Mutations at the interface between a nanobody and an acyl-CoA thioesterase

The target is an acyl-CoA thioesterase from Nitrospina sp., and the binder is a nanobody of 123 residues; both chains are numbered sequentially from the first residue shown.

Target sequence: MSLTVPTIIKRQVNWGDQAPYMHVNNSLFFRWMESSWATFLMESGTPELIQGNQLNLILVSINCQFKKQVNFPDTILITCELSDIQHAFIIFKHQVWSSSEQALSSHGESKVVLYDRQVEKIKTIPLHLRELFGKHQISGSKNVQEFLKGNL

Starting nanobody sequence: QVQLQESGGGLVQAGGSLRLTCALSERTSSLLIMGWFRQPPGKEREFVASLNWSSGITHYTDSVKGRFTISRDNAENTLYLQMNSLKTEDTAVYYCAALVRRDPSGRYLTLYWGQGTQVTVSS

Backbone model:
């Protein structure tokens, strides 16, 4: 996990994010990670359209290792970086940082594939898409520690 | 199923302003992120700005920061792009895009594109 990443999103923790357990529900971490790879996708310059101005995606798997609870009030940072890009799937890595704790709250991975809805098959990742994502990974550097300091 | 319709393009003098609108064909609570892209003459489509629908967080490409503002109307699922201090290099077809969850679990997602609207900035 690197401290310089192409994508960082910020989110305020609401009181309702904690009910009923007085700490953030673990299922929200997966939604935060989803938002971060969606942001990576948009910022990378977006893959070419396929199938009538659509690009279809499947989230094959998502995992999260929890380190510290997140409690209201807080501002969290959710990061996204390209971890790997294989013949048929893309792996994103994520970190979730707590500003109030100044510490890593969780980390995880999202595995995504391209999908052709007409023939119902997973698609090979096109070369130009690999190049777009790779370029964005290198050129889109944001420092997590600087973002955390900005939230103090 | 989801359709995007851009409007508000046209011809404008350098230094002028335009406001683009992107409307979704139906309201949905499964909208994840919307954005604007543009394709300048003879160039590939490029990212302009995005807005995360749940958080309201925005991102901009460097060349438009301080001049363009992305915003929304949640009640109508409408995305706006206010373009100020326009330059000739802003001339392009502008496309709206939306990433939508197709199922409650978020396993299936689709990125939709609109048909585009022409913006021409004359010197």
């Amino acid at each position: 996990m690197s401290l310089t990443v192409p994508t960082i999103i910020k989110r305020q923790v609401n009181w309702g994010d904690q009910a009923p357990y007085m700490h953030v529900n673990n299922s929200l971490f997966f939604r935060w990670m989803e938002s971060s790879w969606a942001t990576f996708l948009m910022e990378s310059g977006t893959p070419e359209l396929i199938q009538g101005n659509q690009l279809n995606l499947i989230l094959v798997s998502i995992n999260c290792q929890f380190k510290k609870q997140v409690n209201f009030p807080d501002t969290i940072l959710i990061t996204c970086e390209l971890s790997d890009i294989q013949h048929a799937f893309i792996i994103f890595k994520h970190q979730v940082w707590s500003s109030s704790e100044q510490a890593l709250s969780s980390h995880g991975e999202s595995k995504v594939v391209l999908y052709d809805r007409q023939v119902e098959k997973i698609k090979t990742i096109p070369l130009h898409l690999r190049e777009l994502f790779g370029k964005h990974q290198i050129s889109g550097s944001k420092n997590v520690q600087e973002f955390l300091k900005g939230n103090l | 199923q989801v359709q995007l319709q851009e409007s508000g393009g046209g011809l404008v003098q350098a230094g002028g302003s335009l406001r683009l609108t992107c409307a979704l064909s139906e309201r949905t609570s499964s909208l994840l992120i919307m954005g604007w892209f543009r394709q300048p003459p003879g160039k590939e489509r490029e990212f302009v700005a995005s807005l995360n629908w749940s958080s309201g967080i925005t991102h901009y490409t460097d060349s438009v920061k301080g001049r363009f503002t992305i915003s929304r109307d949640n009640a109508e699922n409408t995305l706006y792009l206010q373009m100020n201090s326009l330059k000739t290099e802003d001339t392009a077809v502008y496309y709206c895009a939306a990433l939508v969850r197709r199922d409650p679990s978020g396993r299936y997602l689709t990125l939709y594109w609109g048909q585009g609207t022409q913006v021409t900035v004359s010197s």

No binding was measured at any point: the structures and the effects of mutations described here are all the output of computational prediction.

The first design carries p.Thr110Pro, in CDR3, and is likely to bind the target far less avidly than the starting nanobody, which remains the incumbent. In the incumbent, Thr110 lies against target Gln54 and forms a hydrogen bond to target Asn56. Pro110 has no reliably predicted position. Proline lacks the hydroxyl group of threonine, so the loss of a polar partner for Asn56 may contribute.

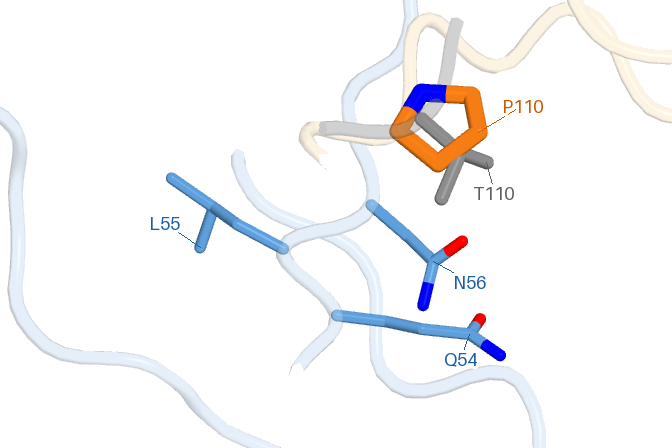
Close-up of p.Thr110Pro laid onto the earlier design's pose, with the old side chain in gray, the new one in orange and target residues Gln54, Leu55 and Asn56 in blue. Each close-up shows one of several predicted models, with close polar atoms joined by dashes; the discussion ignores those that don't recur across predictions.

The second design combines p.Arg102Tyr + p.Tyr108His, both in CDR3, and its predicted binding is much weaker than that of the incumbent, which is retained. Arg102 sits near target Arg117, a residue of like charge, and Tyr102 makes only slight contact there. Tyr108 packs against target Ile58, whereas His108 turns to target Tyr115. Binder Trp113 also gains a contact with target Ile50. Exchanging an aromatic residue for a more polar one at Ile58 may be unfavorable, but the pair does not show which mutation matters.

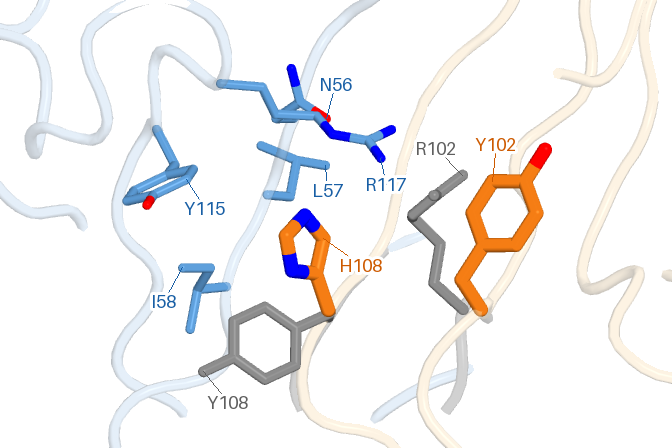
Close-up of p.Arg102Tyr + p.Tyr108His with target residues Asn56, Leu57, Ile58, Tyr115 and Arg117.

The third design changes position 102 alone, with p.Arg102Lys. Our model estimated that this mutation strongly diminished binding, and the incumbent stands. Lys102 has no lasting contact with the target, and the whole pose shifts. Elsewhere, the binder loses the packing of Ile33 on target Ala38, the hydrogen bond from Thr110 to target Asn56 and the packing of Tyr112 on target Gln54. Because lysine keeps the positive charge, charge alone does not account for the result, and the contacts do not show why the pose moves.

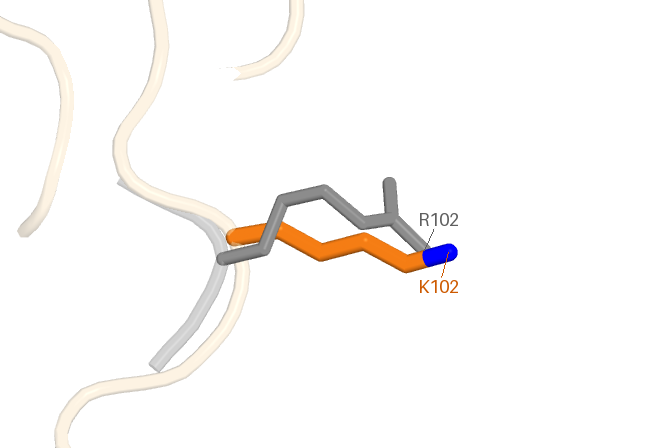
Close-up of p.Arg102Lys, with the old binder laid onto the new pose and no target residue close enough to be drawn.

The fourth design carries p.Leu109Thr, again in CDR3. Its predicted affinity goes down sharply, and the incumbent is unchanged. Leu109 packs against target Trp37, while its backbone hydrogen-bonds to the backbone of target Leu57. The model finds no dependable placement for Thr109. Threonine is smaller and more polar than leucine, which probably suits the surface of Trp37 less well.

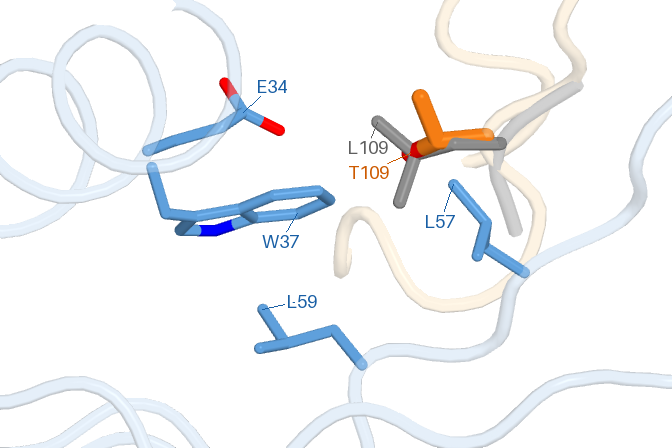
Close-up of p.Leu109Thr laid onto the earlier design's pose, with target residues Glu34, Trp37, Leu57 and Leu59.

The fifth design, p.Arg107Lys + p.Leu109Lys, shows much poorer predicted binding and is not carried forward. Arg107 contributes a backbone-to-backbone hydrogen bond with target Leu59, and Leu109 makes the contacts with Trp37 and Leu57 already described. Neither lysine is placed with confidence. A charged side chain is a poor substitute for leucine against Trp37, which may explain part of the loss, although the share of each mutation cannot be separated here.

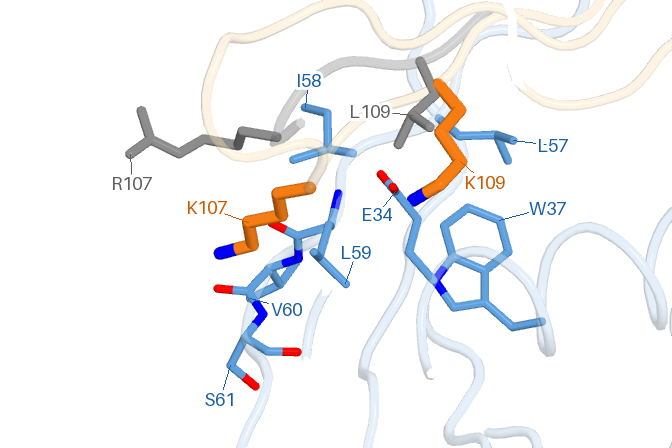
Close-up of p.Arg107Lys + p.Leu109Lys laid onto the earlier design's pose, with target residues Glu34, Trp37, Leu57, Ile58, Leu59, Val60 and Ser61.

The sixth design returns to position 109 with p.Leu109Phe, which is predicted to help binding to the target; it becomes the new incumbent. Phe109 keeps the packing on target Trp37 and the backbone hydrogen bond with Leu57, and adds packing on target Glu34 and Leu57. Binder Ile33 gains target Thr39 and binder Ala97 gains target Met42, while Leu111 gives up Met42 and Trp113 gives up Leu49. The larger, aromatic side chain probably covers more of the surface around Trp37.

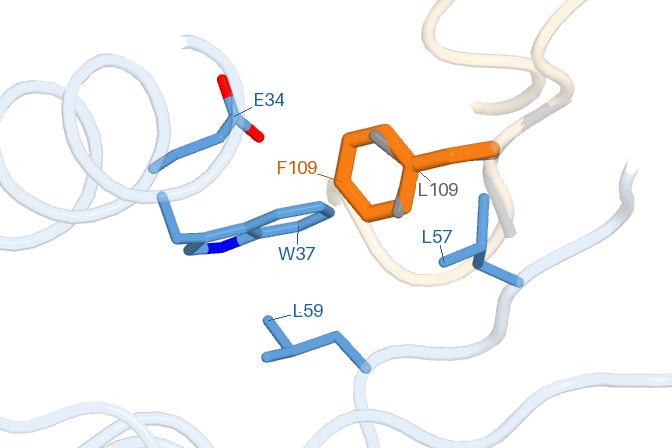
Close-up of p.Leu109Phe with target residues Glu34, Trp37, Leu57 and Leu59.

The seventh design, p.Arg107His, is likely to bind the target about as well as the incumbent, which is kept. The one contact at this CDR3 position, the backbone-to-backbone hydrogen bond with target Leu59, is the same before and after. Since the backbone makes it, the identity of the side chain presumably matters little in this exchange.

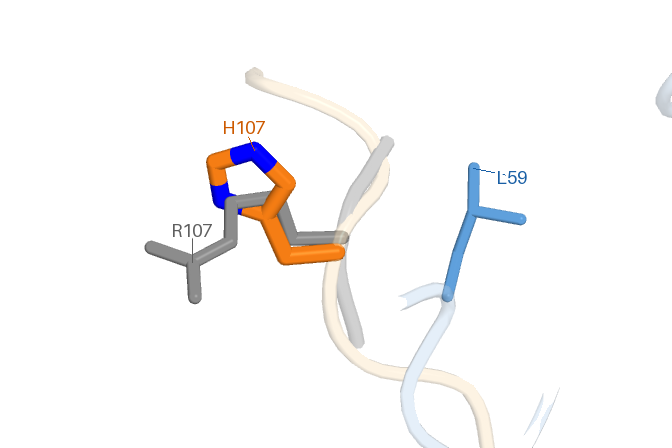
Close-up of p.Arg107His with target residue Leu59.

The eighth design, p.Leu111Lys, has far weaker predicted binding than the incumbent, which stays in place. Leu111, in CDR3, packs on target Leu55 and shares a backbone-to-backbone hydrogen bond with it. Lys111 has no trustworthy predicted position. A positive charge is likely to be unwelcome beside the hydrophobic Leu55.

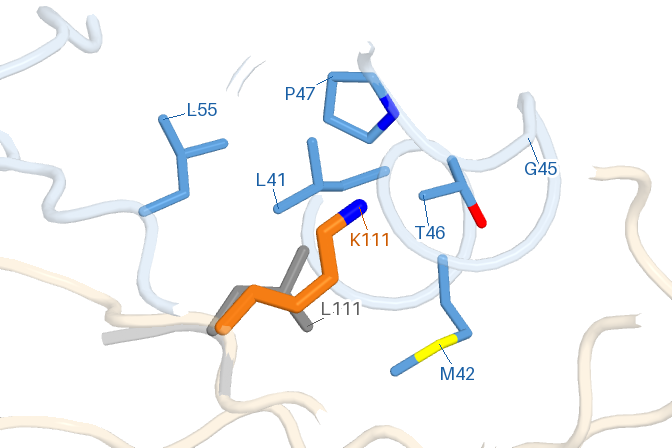
Close-up of p.Leu111Lys laid onto the earlier design's pose, with target residues Leu41, Met42, Gly45, Thr46, Pro47 and Leu55.

The ninth design places the opposite charge at the same position. Our model estimated that p.Leu111Asp greatly diminished binding, so the incumbent is again retained. The leucine contacts with target Leu55 are those just described, and Asp111 cannot be placed confidently either. Because both signs of charge fare badly, the likely difficulty is charge itself next to a hydrophobic residue.

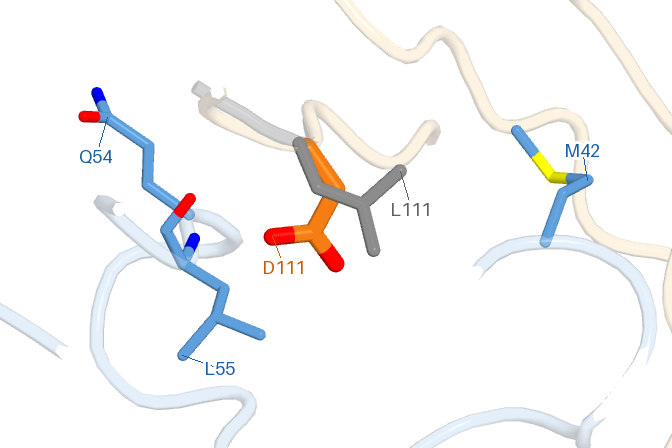
Close-up of p.Leu111Asp laid onto the earlier design's pose, with target residues Met42, Gln54 and Leu55.

For the tenth design, p.Gly106Lys, predicted affinity goes down, though less drastically than for the leucine 111 variants, and the mutation is dropped. Gly106, in CDR3, only grazes target Glu34 and Leu59; Lys106 only grazes target Ile58. Binder Arg101 also loses its packing on target Arg31. The long side chain may fit poorly where glycine has none, but these small changes do not fully explain the result.

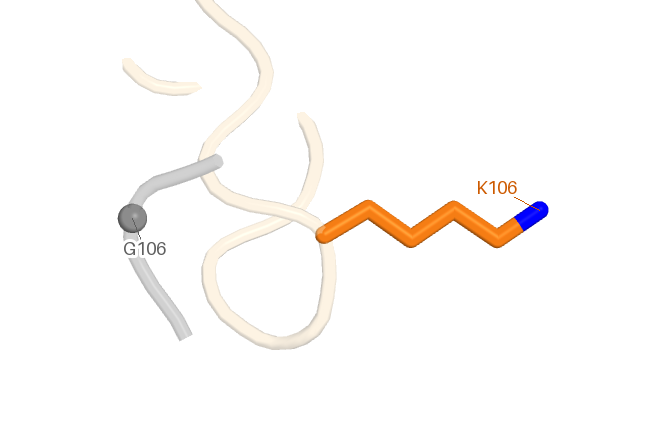
Close-up of p.Gly106Lys, with the old binder laid onto the new pose and no target residue close enough to be drawn.

The eleventh design, p.Thr110Ile + p.Tyr112Gly, shows much poorer predicted binding, and the incumbent holds. Thr110 and Tyr112, both in CDR3, pack on target Gln54, and Thr110 also hydrogen-bonds to Asn56. Neither replacement is placed reliably. Isoleucine cannot offer a side-chain hydrogen bond and glycine has no side chain to pack, so either change could plausibly contribute.

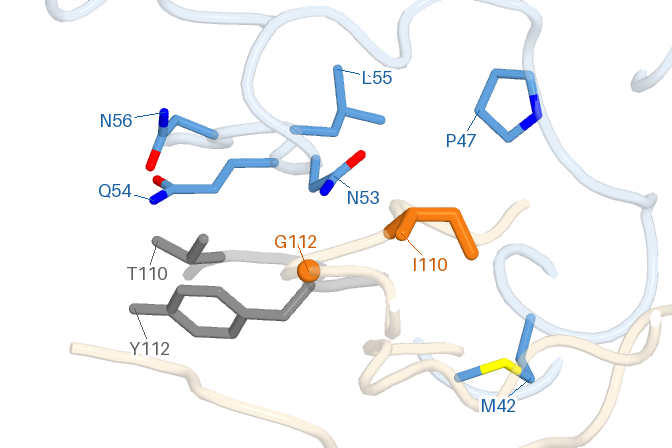
Close-up of p.Thr110Ile + p.Tyr112Gly laid onto the earlier design's pose, with target residues Met42, Pro47, Asn53, Gln54, Leu55 and Asn56.

The twelfth design, p.Arg101Pro + p.Phe109Glu, is predicted to leave binding about the same, so the incumbent is not replaced. Arg101, in CDR3, forms a salt bridge with target Glu34 and packs on target Arg31 despite the like charge; Pro101 has no lasting contact. Phe109 gives way to a glutamate that lies near Glu34, also of like charge, but hydrogen-bonds to the side chain and backbone of target Ser35 and packs on Ser35 and Ala38. The binder adopts a different pose, in which the new hydrogen bonds may offset the lost contacts.

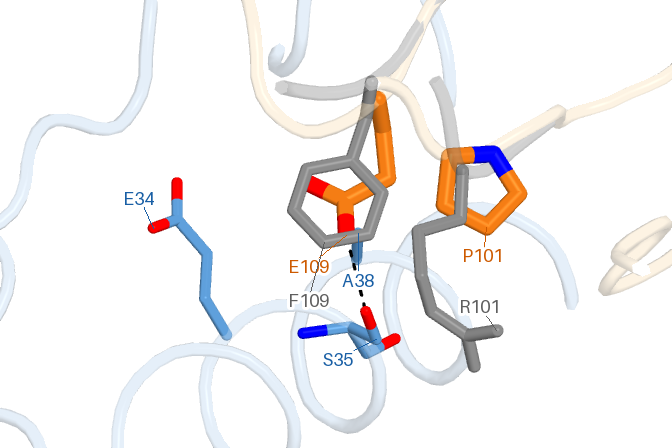
Close-up of p.Arg101Pro + p.Phe109Glu, with the old binder laid onto the new pose and target residues Glu34, Ser35 and Ala38.

The thirteenth design moves to CDR2 with p.Asn52Leu + p.Ser54Asp. It is likely to bind the target more avidly than the incumbent and takes its place. Asn52 hydrogen-bonds to target Ser35; Leu52 instead packs on target Ile9 and Ser35. Residue 54 has no lasting contact before or after. Nearby, binder Ser50 gains target Met42, and Ile57 exchanges Lys10 for Ile9 and Arg11, while His59 loses its contacts with Glu43. Hydrophobic packing on Ile9 is a plausible source of the gain, but the mutations are not tested separately.

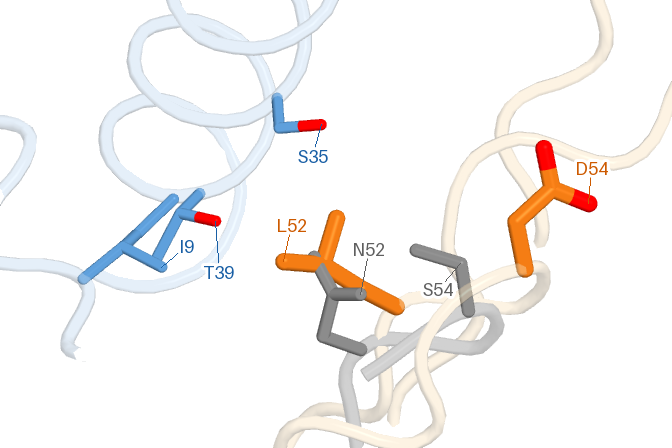
Close-up of p.Asn52Leu + p.Ser54Asp with target residues Ile9, Ser35 and Thr39.

The fourteenth design, p.Leu32Ser in CDR1, is expected to show binding on par with the incumbent, which is kept. Leu32 packs on target Glu34 and Ala38; Ser32 instead hydrogen-bonds to Glu34, and binder Arg101 gains packing on target Arg31. The polar contact may compensate for the lost packing.

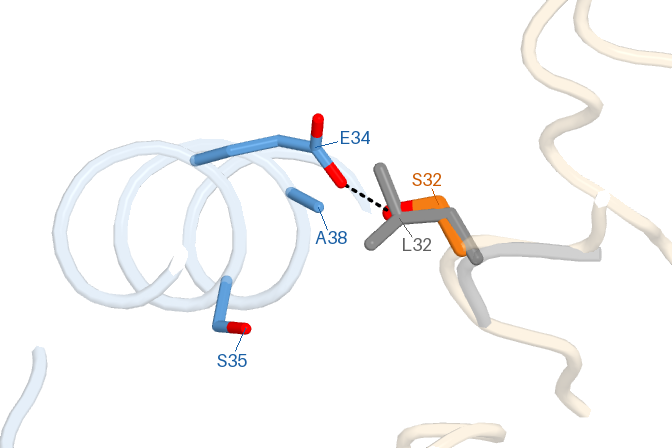
Close-up of p.Leu32Ser with target residues Glu34, Ser35 and Ala38.

The fifteenth design exchanges the same residue for another hydrophobic one. Our model estimated that p.Leu32Ile did not appreciably change binding, and the incumbent stays. Ile32 keeps the packing on target Glu34 but not on Ala38. Binder Ala97 gains Met42, while Arg101 no longer packs on Glu34. The similar size and polarity of the two side chains fit the small effect.

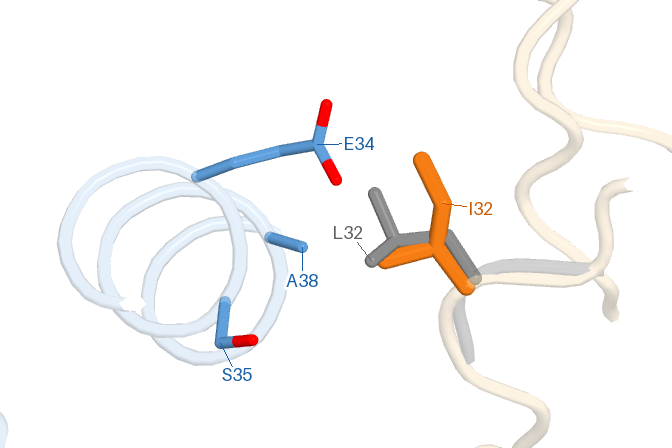
Close-up of p.Leu32Ile with target residues Glu34, Ser35 and Ala38.

The overall best design is therefore the starting nanobody with p.Asn52Leu + p.Ser54Asp + p.Leu109Phe, predicted to bind far better than the start.

Final nanobody sequence: QVQLQESGGGLVQAGGSLRLTCALSERTSSLLIMGWFRQPPGKEREFVASLLWDSGITHYTDSVKGRFTISRDNAENTLYLQMNSLKTEDTAVYYCAALVRRDPSGRYFTLYWGQGTQVTVSS

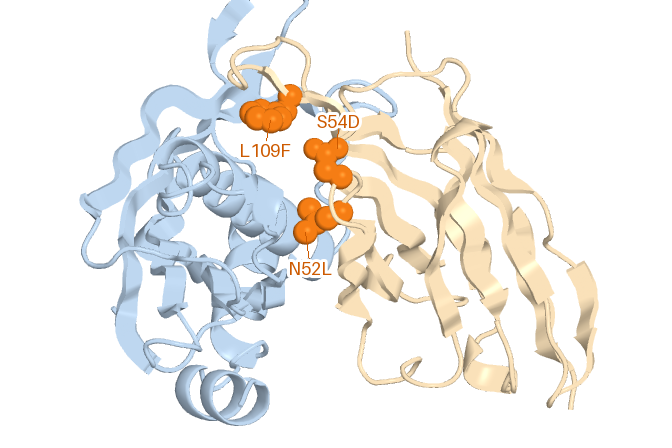
The whole final complex, with the target in pale blue, the binder in pale orange and the side chains that differ from the start as orange spheres.

Taken together, the predictions favor a binder that presents CDR3 to the target strand from Gln54 to Leu59 and to the neighboring helix around Trp37. Position 109 favors a large hydrophobic residue, with phenylalanine ahead of leucine and threonine far behind; glutamate is tolerated only alongside p.Arg101Pro and in another pose. Position 111 needs a hydrophobic residue such as leucine against Leu55, and a charge of either sign should be avoided. Position 110 favors threonine, which can satisfy both Gln54 and Asn56, although the isoleucine variant also lost Tyr112. Arginine is best kept at 102, for reasons the contacts leave open, and glycine at 106. Position 107 accepts histidine, while lysine there was tried only with a second change. In CDR2, leucine at 52 beside Ile9 looks favorable, with the caveat that it arrived together with p.Ser54Asp. Position 32 is permissive, accepting leucine, isoleucine or serine near Glu34.